The target is a HEPN domain-containing protein from Oceanidesulfovibrio.

Target sequence: MTTATREESSRMTTMPDMHSDAVQGRMIRAREVFEDARVLALAFRWNGCVCRLCDACTLAMDAILLHRGLRNPKGLPIGGKQAWHLLEKAKMPPVLASGYADLLDKCRELDACPGMQFERDDAVALYAFAEEFIDYIDGVVNG

Starting minibinder: DKKRIKEALDKIQKKADKKEKKADEEEKEAGEEDQESIEREILFYRIFILIERVRFALRNNGDDEEYQELFARLLRLIDRLQ

Co-folded model of the target and the binder:
Amino acid sequence: MTTATREESSRMTTMPDMHSDAVQGRMIRAREVFEDARVLALAFRWNGCVCRLCDACTLAMDAILLHRGLRNPKGLPIGGKQAWHLLEKAKMPPVLASGYADLLDKCRELDACPGMQFERDDAVALYAFAEEFIDYIDGVVNG
Amino acid sequence: DKKRIKEALDKIQKKADKKEKKADEEEKEAGEEDQESIEREILFYRIFILIERVRFALRNNGDDEEYQELFARLLRLIDRLQ
């Protein structure tokens, strides 16, 4: 009997551990992407910052929805309006749920208009929101 | 205790608004693009978001611990404004 076989059996017998791994994996990636956004913000790269904030918050949003049992790890990406509804079910404070919807809308604007340029105030406000959004989710899934 | 926190939130909001306005005026005079001003602006936005989170917790959560912990966190962010 190999050590890998024992670990595999343990994971197969505890379904909450599969969801916990999926939750933590998303939070780890969210923090990594958020740090990239910080580097870009401090370099005055506003569009790049906003894109990374969107990716980071989407990972965190997926993590809290998985944690609350509101989606499967294999689910398709969630649209902004669906995200709002699911975050309400997850008991997300309205200011955080609304801010995430706004962030997704900003990201779609950039995708639809490649020549668009975010201003500093937009990017910085979204950055502050993303930091608070991720911190809140971290507290929920790890608290 | 909730009444004290609500009154404190109103004072904190007013103080943060005043400090932000002063910082904006100073930023215009000195120029807008440096790392320190970005970090200060981030801190102001985080404080405003946290104020709204405390207000929401007061309205919708009967647990004293949740909004009290959020309020303590808000006070720590205010201290960073110096």

Every structure and every change in binding described here is predicted, not measured.

## Round 1

Q: If Glu33→Ala + Arg53→Lys go into the binder, is the complex more or less stable?

A: Far less stable, by prediction, so the starting design remains the running best. Binder loop residue Glu33 originally rests on target Phe44, while Arg53, in helix 2, lies against target Leu96 and Tyr136 and pairs with Glu132. The variant has no reliable placement, and either substitution could be responsible.

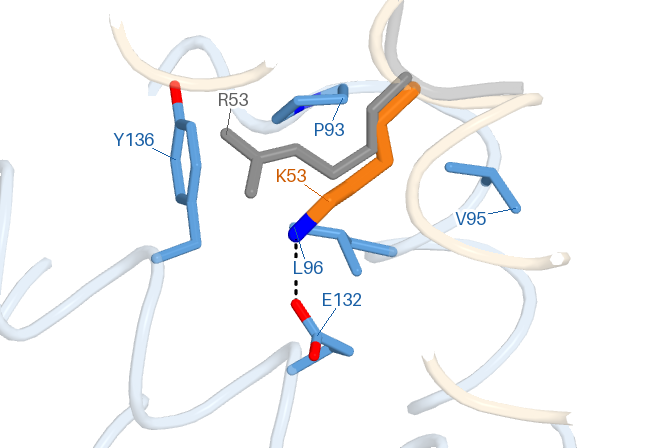
Arg53→Lys near target Leu96, Glu132 and Tyr136, with the old side chain gray, the new one orange and target residues blue. Each close-up shows one of several predicted models, with close polar atoms joined by dashes; only those that persist from model to model count as bonds in the text.

## Round 2

Q: What would you expect from Glu33→Met + Arg46→Tyr?

A: Expect much weaker binding. Arg46, in binder helix 2, forms salt bridges with target Glu131, Glu132 and Asp135. Tyrosine has no positive charge to offer this acidic patch, which may explain why no dependable complex emerges, although Glu33 changes too.

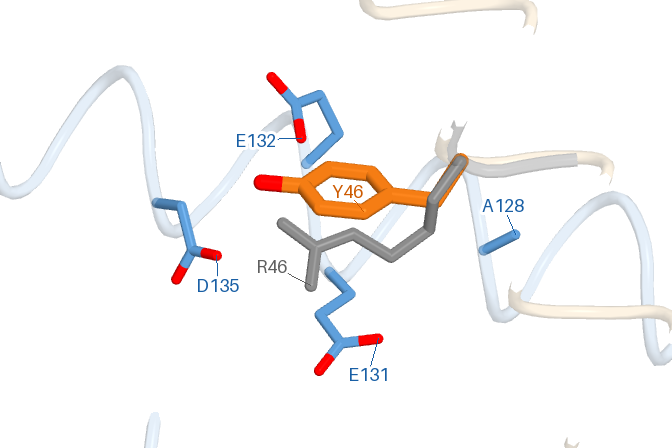
Arg46→Tyr laid onto the earlier pose, beside target Glu131, Glu132 and Asp135.

## Round 3

Q: What is the expected binding outcome of Ile42→Leu + Phe56→Tyr?

A: Probably unchanged binding, so neither is kept. Both helix 2 substitutions preserve their contacts: leucine covers target Val124, Tyr127 and Ala128, and tyrosine meets target Pro93 and Pro94. Similar side chains appear interchangeable here, even though binder Glu39 loses its salt bridge to target Arg38.

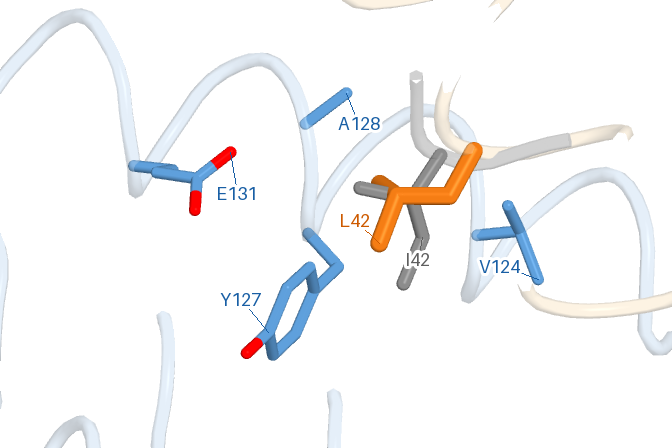
Ile42→Leu among target Val124, Tyr127 and Ala128.

## Round 4

Q: What does Glu33→Val + Gln35→Leu do to predicted affinity?

A: It reduces it. Leu35, in helix 2, touches target Leu42 just as glutamine does, but Val33 leaves target Phe44 for Arg120. Giving up the aromatic contact may be part of the cost.

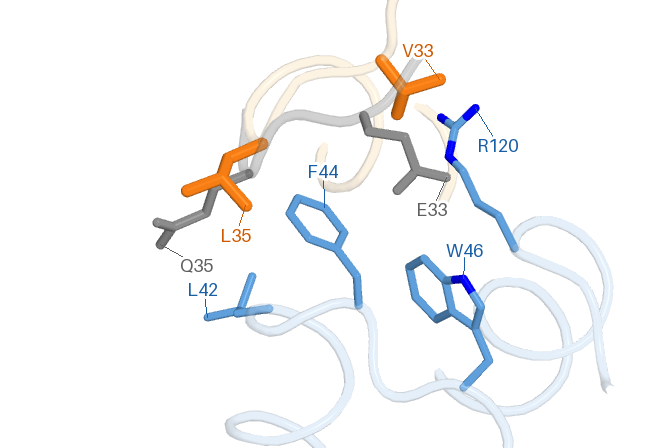
Glu33→Val + Gln35→Leu with target Leu42, Phe44, Trp46 and Arg120.

## Round 5

Q: Does Glu41→Phe + Arg53→Tyr raise predicted binding?

A: It doesn't; it lowers it. Glu41, in helix 2, pairs with target Arg120 and leans on Val124, whereas phenylalanine only grazes them. Tyr53 lies against target Val95 and Leu96 but gives up Tyr136 and the Glu132 salt bridge. The rings apparently fail to repay the lost charge pairing.

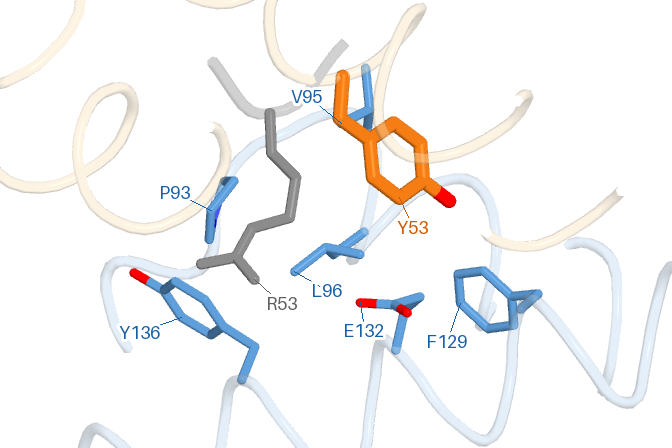
Arg53→Tyr near target Val95, Leu96, Glu132 and Tyr136.

## Round 6

Q: What is the call on Glu41→Asp + Arg46→Phe: keep, cut or indifferent?

A: Cut; predicted binding worsens sharply, with no trustworthy pose. Aspartate keeps its charge but has less reach toward target Arg120. Phenylalanine cannot replace arginine's salt bridges to the acidic patch, plausibly the greater loss.

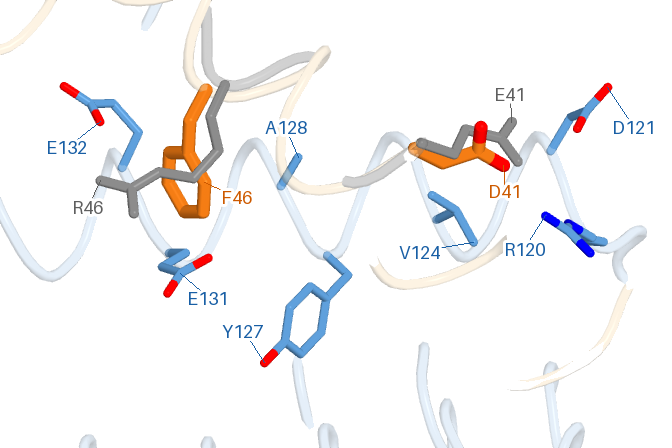
Glu41→Asp + Arg46→Phe laid onto the earlier pose, near target Arg120, Glu131 and Glu132.

## Round 7

Q: With Glu32→Ile + Ser37→Trp, is the complex more or less stable?

A: About equally stable in the prediction, so both are dropped. Loop residue 32 loses a faint contact with target Arg120, and Trp37, in helix 2, merely brushes that arginine where serine forms hydrogen bonds. Those bonds may be dispensable, or offset as binder Ile38 gains contact with target Leu42.

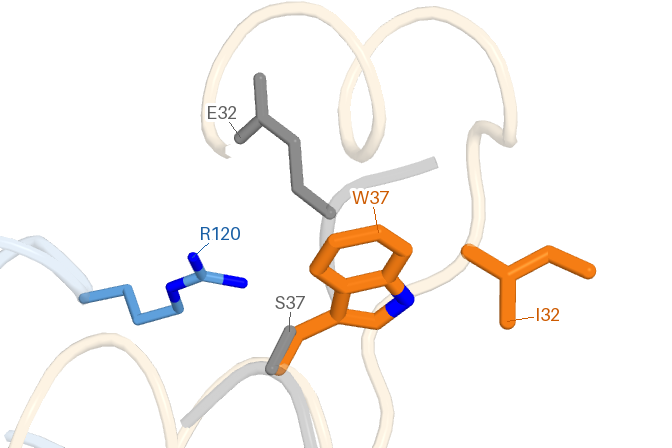
Glu32→Ile + Ser37→Trp beside target Arg120.

## Round 8

Q: What would you expect if Asp34→Lys + Arg46→Tyr were applied?

A: Expect far weaker binding; the binder finds no convincing position. Loop residue Asp34 only skims target Phe44 and Arg120, though a lysine could repel the latter. Removing Arg46 from the acidic patch looks the likelier cause.

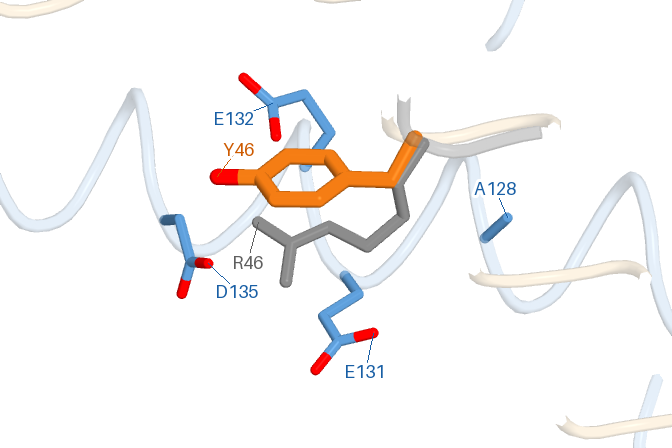
Arg46→Tyr laid onto the earlier pose, facing target Ala128, Glu131, Glu132 and Asp135.

## Round 9

Q: How is binding expected to respond to Tyr45→Leu + Leu50→Trp?

A: Probably with a steep decline. In helix 2, Tyr45 spreads over target Val124, Ala125 and Ala128, while Leu50 hardly reaches target Glu132. Leucine may cover the small nonpolar residues poorly, or tryptophan may crowd the interface; with no reliable pose, the question stays open.

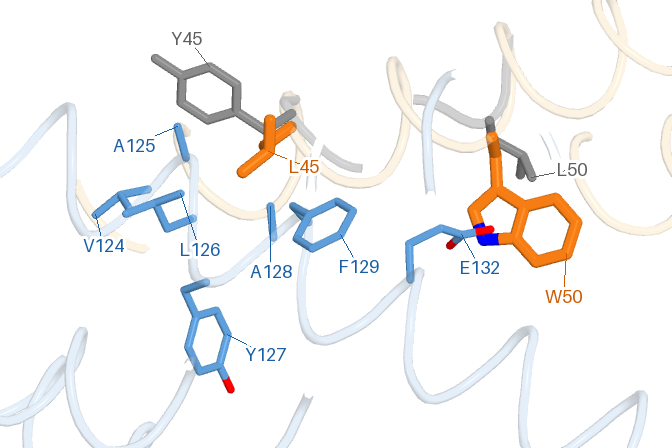
Tyr45→Leu + Leu50→Trp laid onto the earlier pose, near target Val124, Ala125, Ala128 and Glu132.

## Round 10

Q: What does Gln35→Ser + Arg46→Tyr do to affinity?

A: It greatly reduces the predicted affinity, leaving the pose uncertain. Serine may be too short to reach target Leu42 as glutamine does. However, Tyr46 fares badly with each different partner, which points toward the missing arginine.

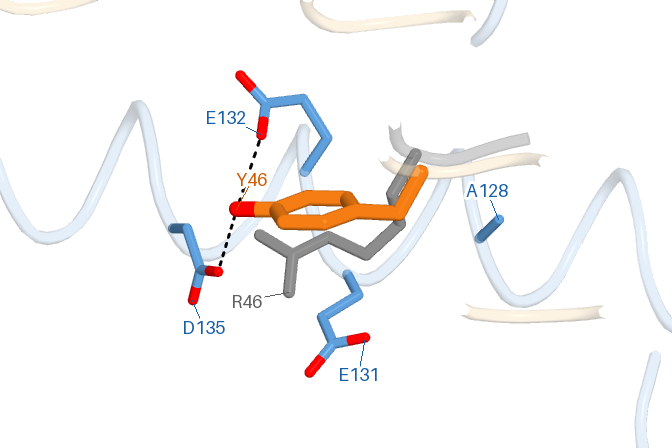
Arg46→Tyr by target Ala128, Glu131, Glu132 and Asp135.

## Round 11

Q: Does Arg46→Phe + Leu50→Lys raise binding?

A: It doesn't; predicted binding falls steeply, and no credible complex forms. Lys50 supplies a positive charge one helical turn along, near target Glu132, yet does not rescue the design. The acidic patch seems to need that charge delivered from position 46.

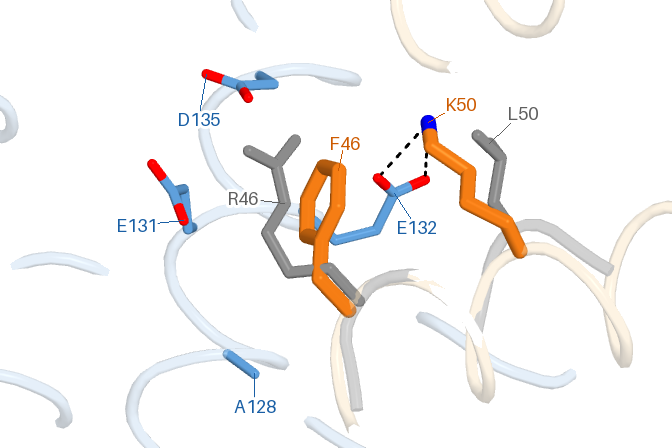
Arg46→Phe + Leu50→Lys near target Glu131, Glu132 and Asp135.

## Round 12

Q: Keep, cut or indifferent on Gln35→Tyr + Ile49→Val?

A: Cut; modelled binding worsens. Tyr35 still meets target Leu42. In helix 2, Ile49 touches target Phe129 and Glu132, but the shorter valine retains only Glu132, and binder Tyr45 slips off target Ala128. Looser nonpolar packing is a plausible explanation.

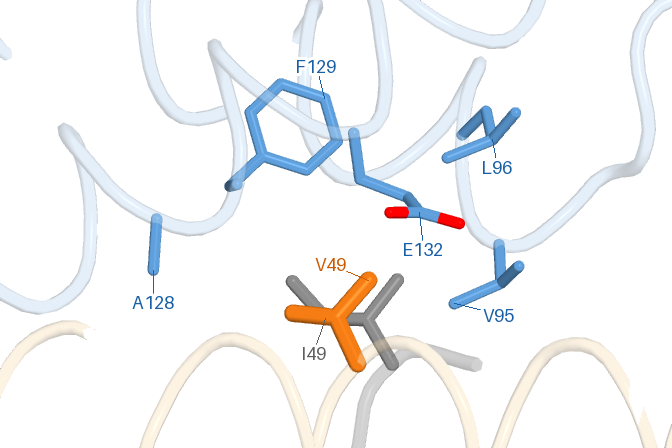
Ile49→Val beside target Ala128, Phe129 and Glu132.

## Round 13

Q: If Glu39→Ala + Phe56→Leu go in, is the complex more or less stable?

A: Much less stable, as computed, with no settled pose. Alanine cannot make the salt bridge from helix 2 to target Arg38, and leucine removes the ring resting on target Pro93 and Pro94. That bridge also disappears in round 3 without net cost, so its loss alone is an unconvincing explanation.

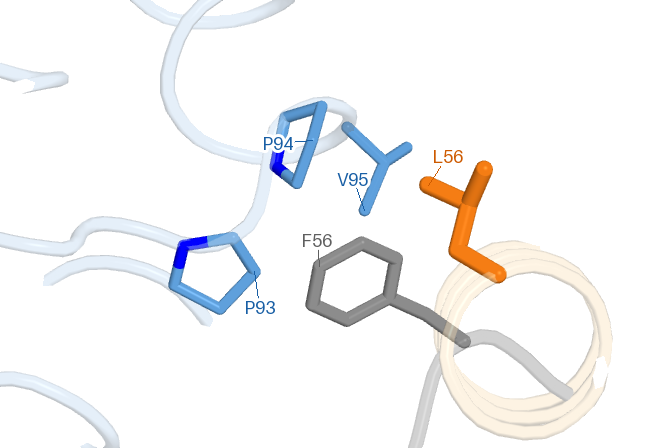
Phe56→Leu next to target Pro93, Pro94 and Val95.

## Round 14

Q: What would you expect from Asp34→Glu + Glu41→Ile?

A: Expect much weaker binding, without a dependable placement. The loop substitution is conservative, while Ile41 cannot pair with target Arg120. Together with rounds 5 and 6, this suggests that glutamate's charge and reach suit position 41, despite target Asp121 nearby.

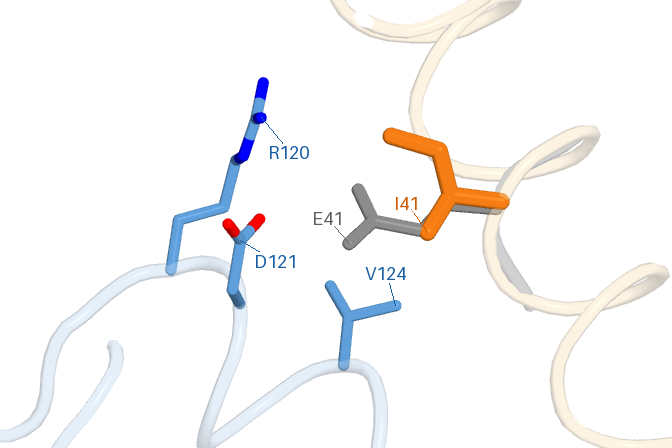
Glu41→Ile near target Arg120, Asp121 and Val124.

## Round 15

Q: What is the expected binding outcome of Ala8→Ile + Arg73→Lys?

A: Probably improved binding, and this becomes the running best. Position 8, in helix 1, has no lasting target contact before or after. Lys73, in helix 3, preserves the salt bridges to target Glu132 and Asp135. Binder Leu50 settles against target Glu132, while binder Arg53 loses its bridge there. These contacts do not clearly explain the gain.

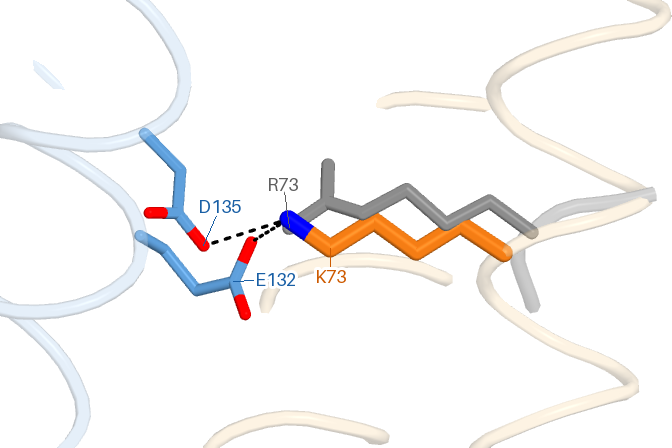
Arg73→Lys facing target Glu132 and Asp135.

## Round 16

Q: What does Asp24→Glu + Phe56→Glu do to affinity?

A: It leaves predicted affinity about the same, so neither is adopted. Position 24, in helix 1, stays clear of the target. Glu56 keeps phenylalanine's contact with target Pro94, also touches Val95 and hydrogen-bonds to its backbone. That polar contact may compensate for losing the ring, something leucine cannot offer.

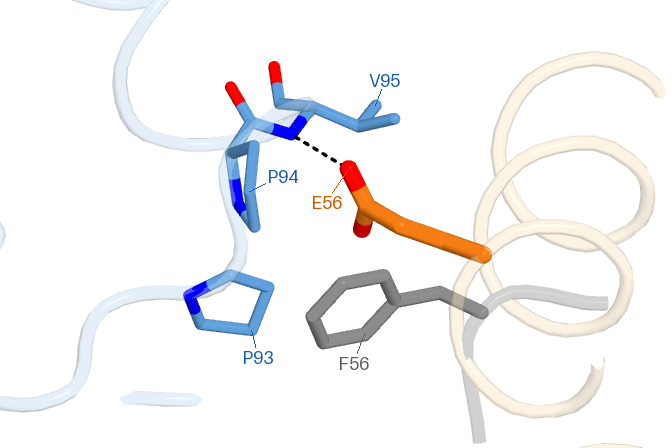
Phe56→Glu with target Pro93, Pro94 and Val95.

## Round 17

Q: Does Ser37→Asp + Ile49→Asn raise predicted binding?

A: It doesn't; it lowers it. Asp37 retains only the backbone hydrogen bond to target Arg120. Polar Asn49 just skims target Ala128 and Phe129, where isoleucine sits firmly against Phe129. Since Ser37 seems replaceable in round 7, weaker packing at 49 is the likelier cause.

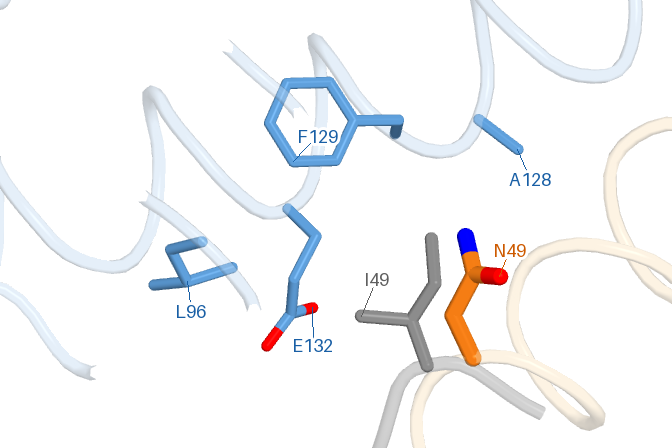
Ile49→Asn near target Leu96, Ala128, Phe129 and Glu132.

## Round 18

Q: What is the call on Asp24→Ala + Glu27→Tyr?

A: Keep; predicted binding improves, giving a new running best. Ala24 makes no steady contact. Glu27, in helix 1, pairs with target Arg120 but also sits near negative Asp121. Tyrosine instead lies against that arginine, and binder Glu33 takes up a salt bridge to it. The design may benefit from easing repulsion while keeping the arginine paired.

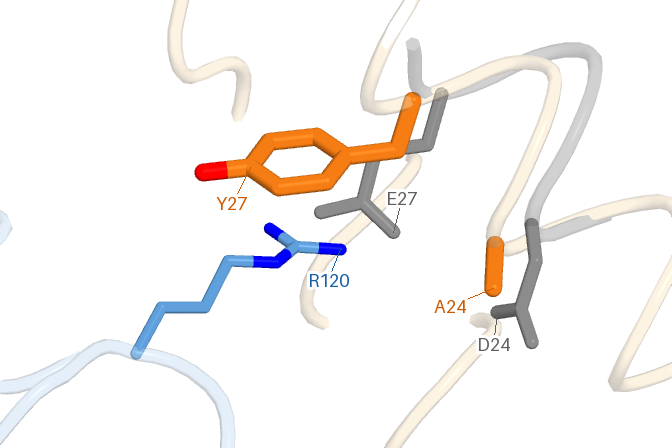
Asp24→Ala + Glu27→Tyr with target Arg120.

## Round 19

Q: With Ala24→Glu + Ile38→Val, is the complex more or less stable?

A: More stable by prediction, and both are kept. Val38, in helix 2, holds target Phe44 but releases Trp46. Binder Glu33 now reaches that tryptophan, Gln35 gains target Phe44, and Tyr27 hydrogen-bonds to target Asp121. The smaller valine may let its neighbors settle closer, outweighing Glu24's like charge near target Asp121, though neither substitution is tested alone.

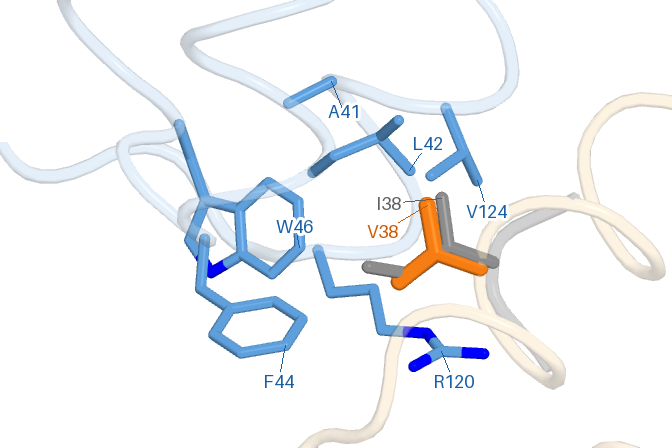
Ile38→Val near target Leu42, Phe44, Trp46 and Arg120.

## The final design

The round 19 design is the best overall, with a confidently modelled interface and far better predicted binding than the start. It carries Ala8→Ile + Asp24→Glu + Glu27→Tyr + Ile38→Val + Arg73→Lys.

Final sequence: DKKRIKEILDKIQKKADKKEKKAEEEYKEAGEEDQESVEREILFYRIFILIERVRFALRNNGDDEEYQELFAKLLRLIDRLQ

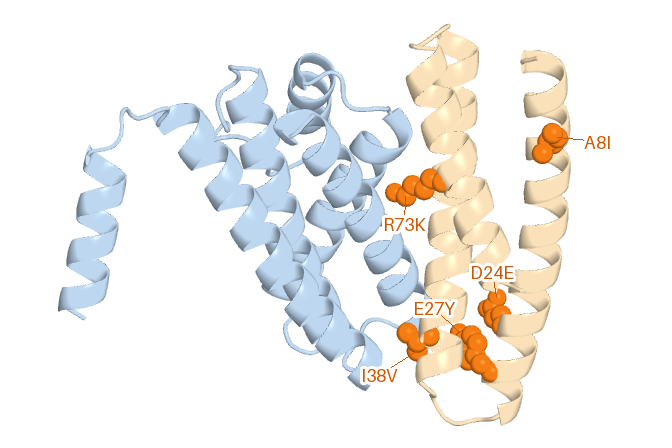
The final complex, with the target pale blue, the binder pale orange and side chains that differ from the start as orange spheres.

## What this target wants

The predictions favor positive charge facing target Glu131, Glu132 and Asp135, above all from binder Arg46, supported by lysine or arginine at 73. Along the same target helix, from Val124 to Phe129, they favor nonpolar coverage by isoleucine or leucine at binder position 42, tyrosine at 45 and isoleucine at 49.

Around target Arg120 and Asp121, they favor binder Glu41, Glu33 and a neutral, hydrogen-bonding Tyr27. Binder Glu33, Gln35 and Val38 together cover target Leu42, Phe44 and Trp46. At the other end, binder Arg53 is best retained against target Leu96 and Tyr136, while position 56 accepts an aromatic ring or glutamate.

Because every substitution comes with a partner, the warnings are inferences. The predictions discourage aromatic residues at binder position 46, shorter or polar residues at 49, and replacing Glu33 or Glu41.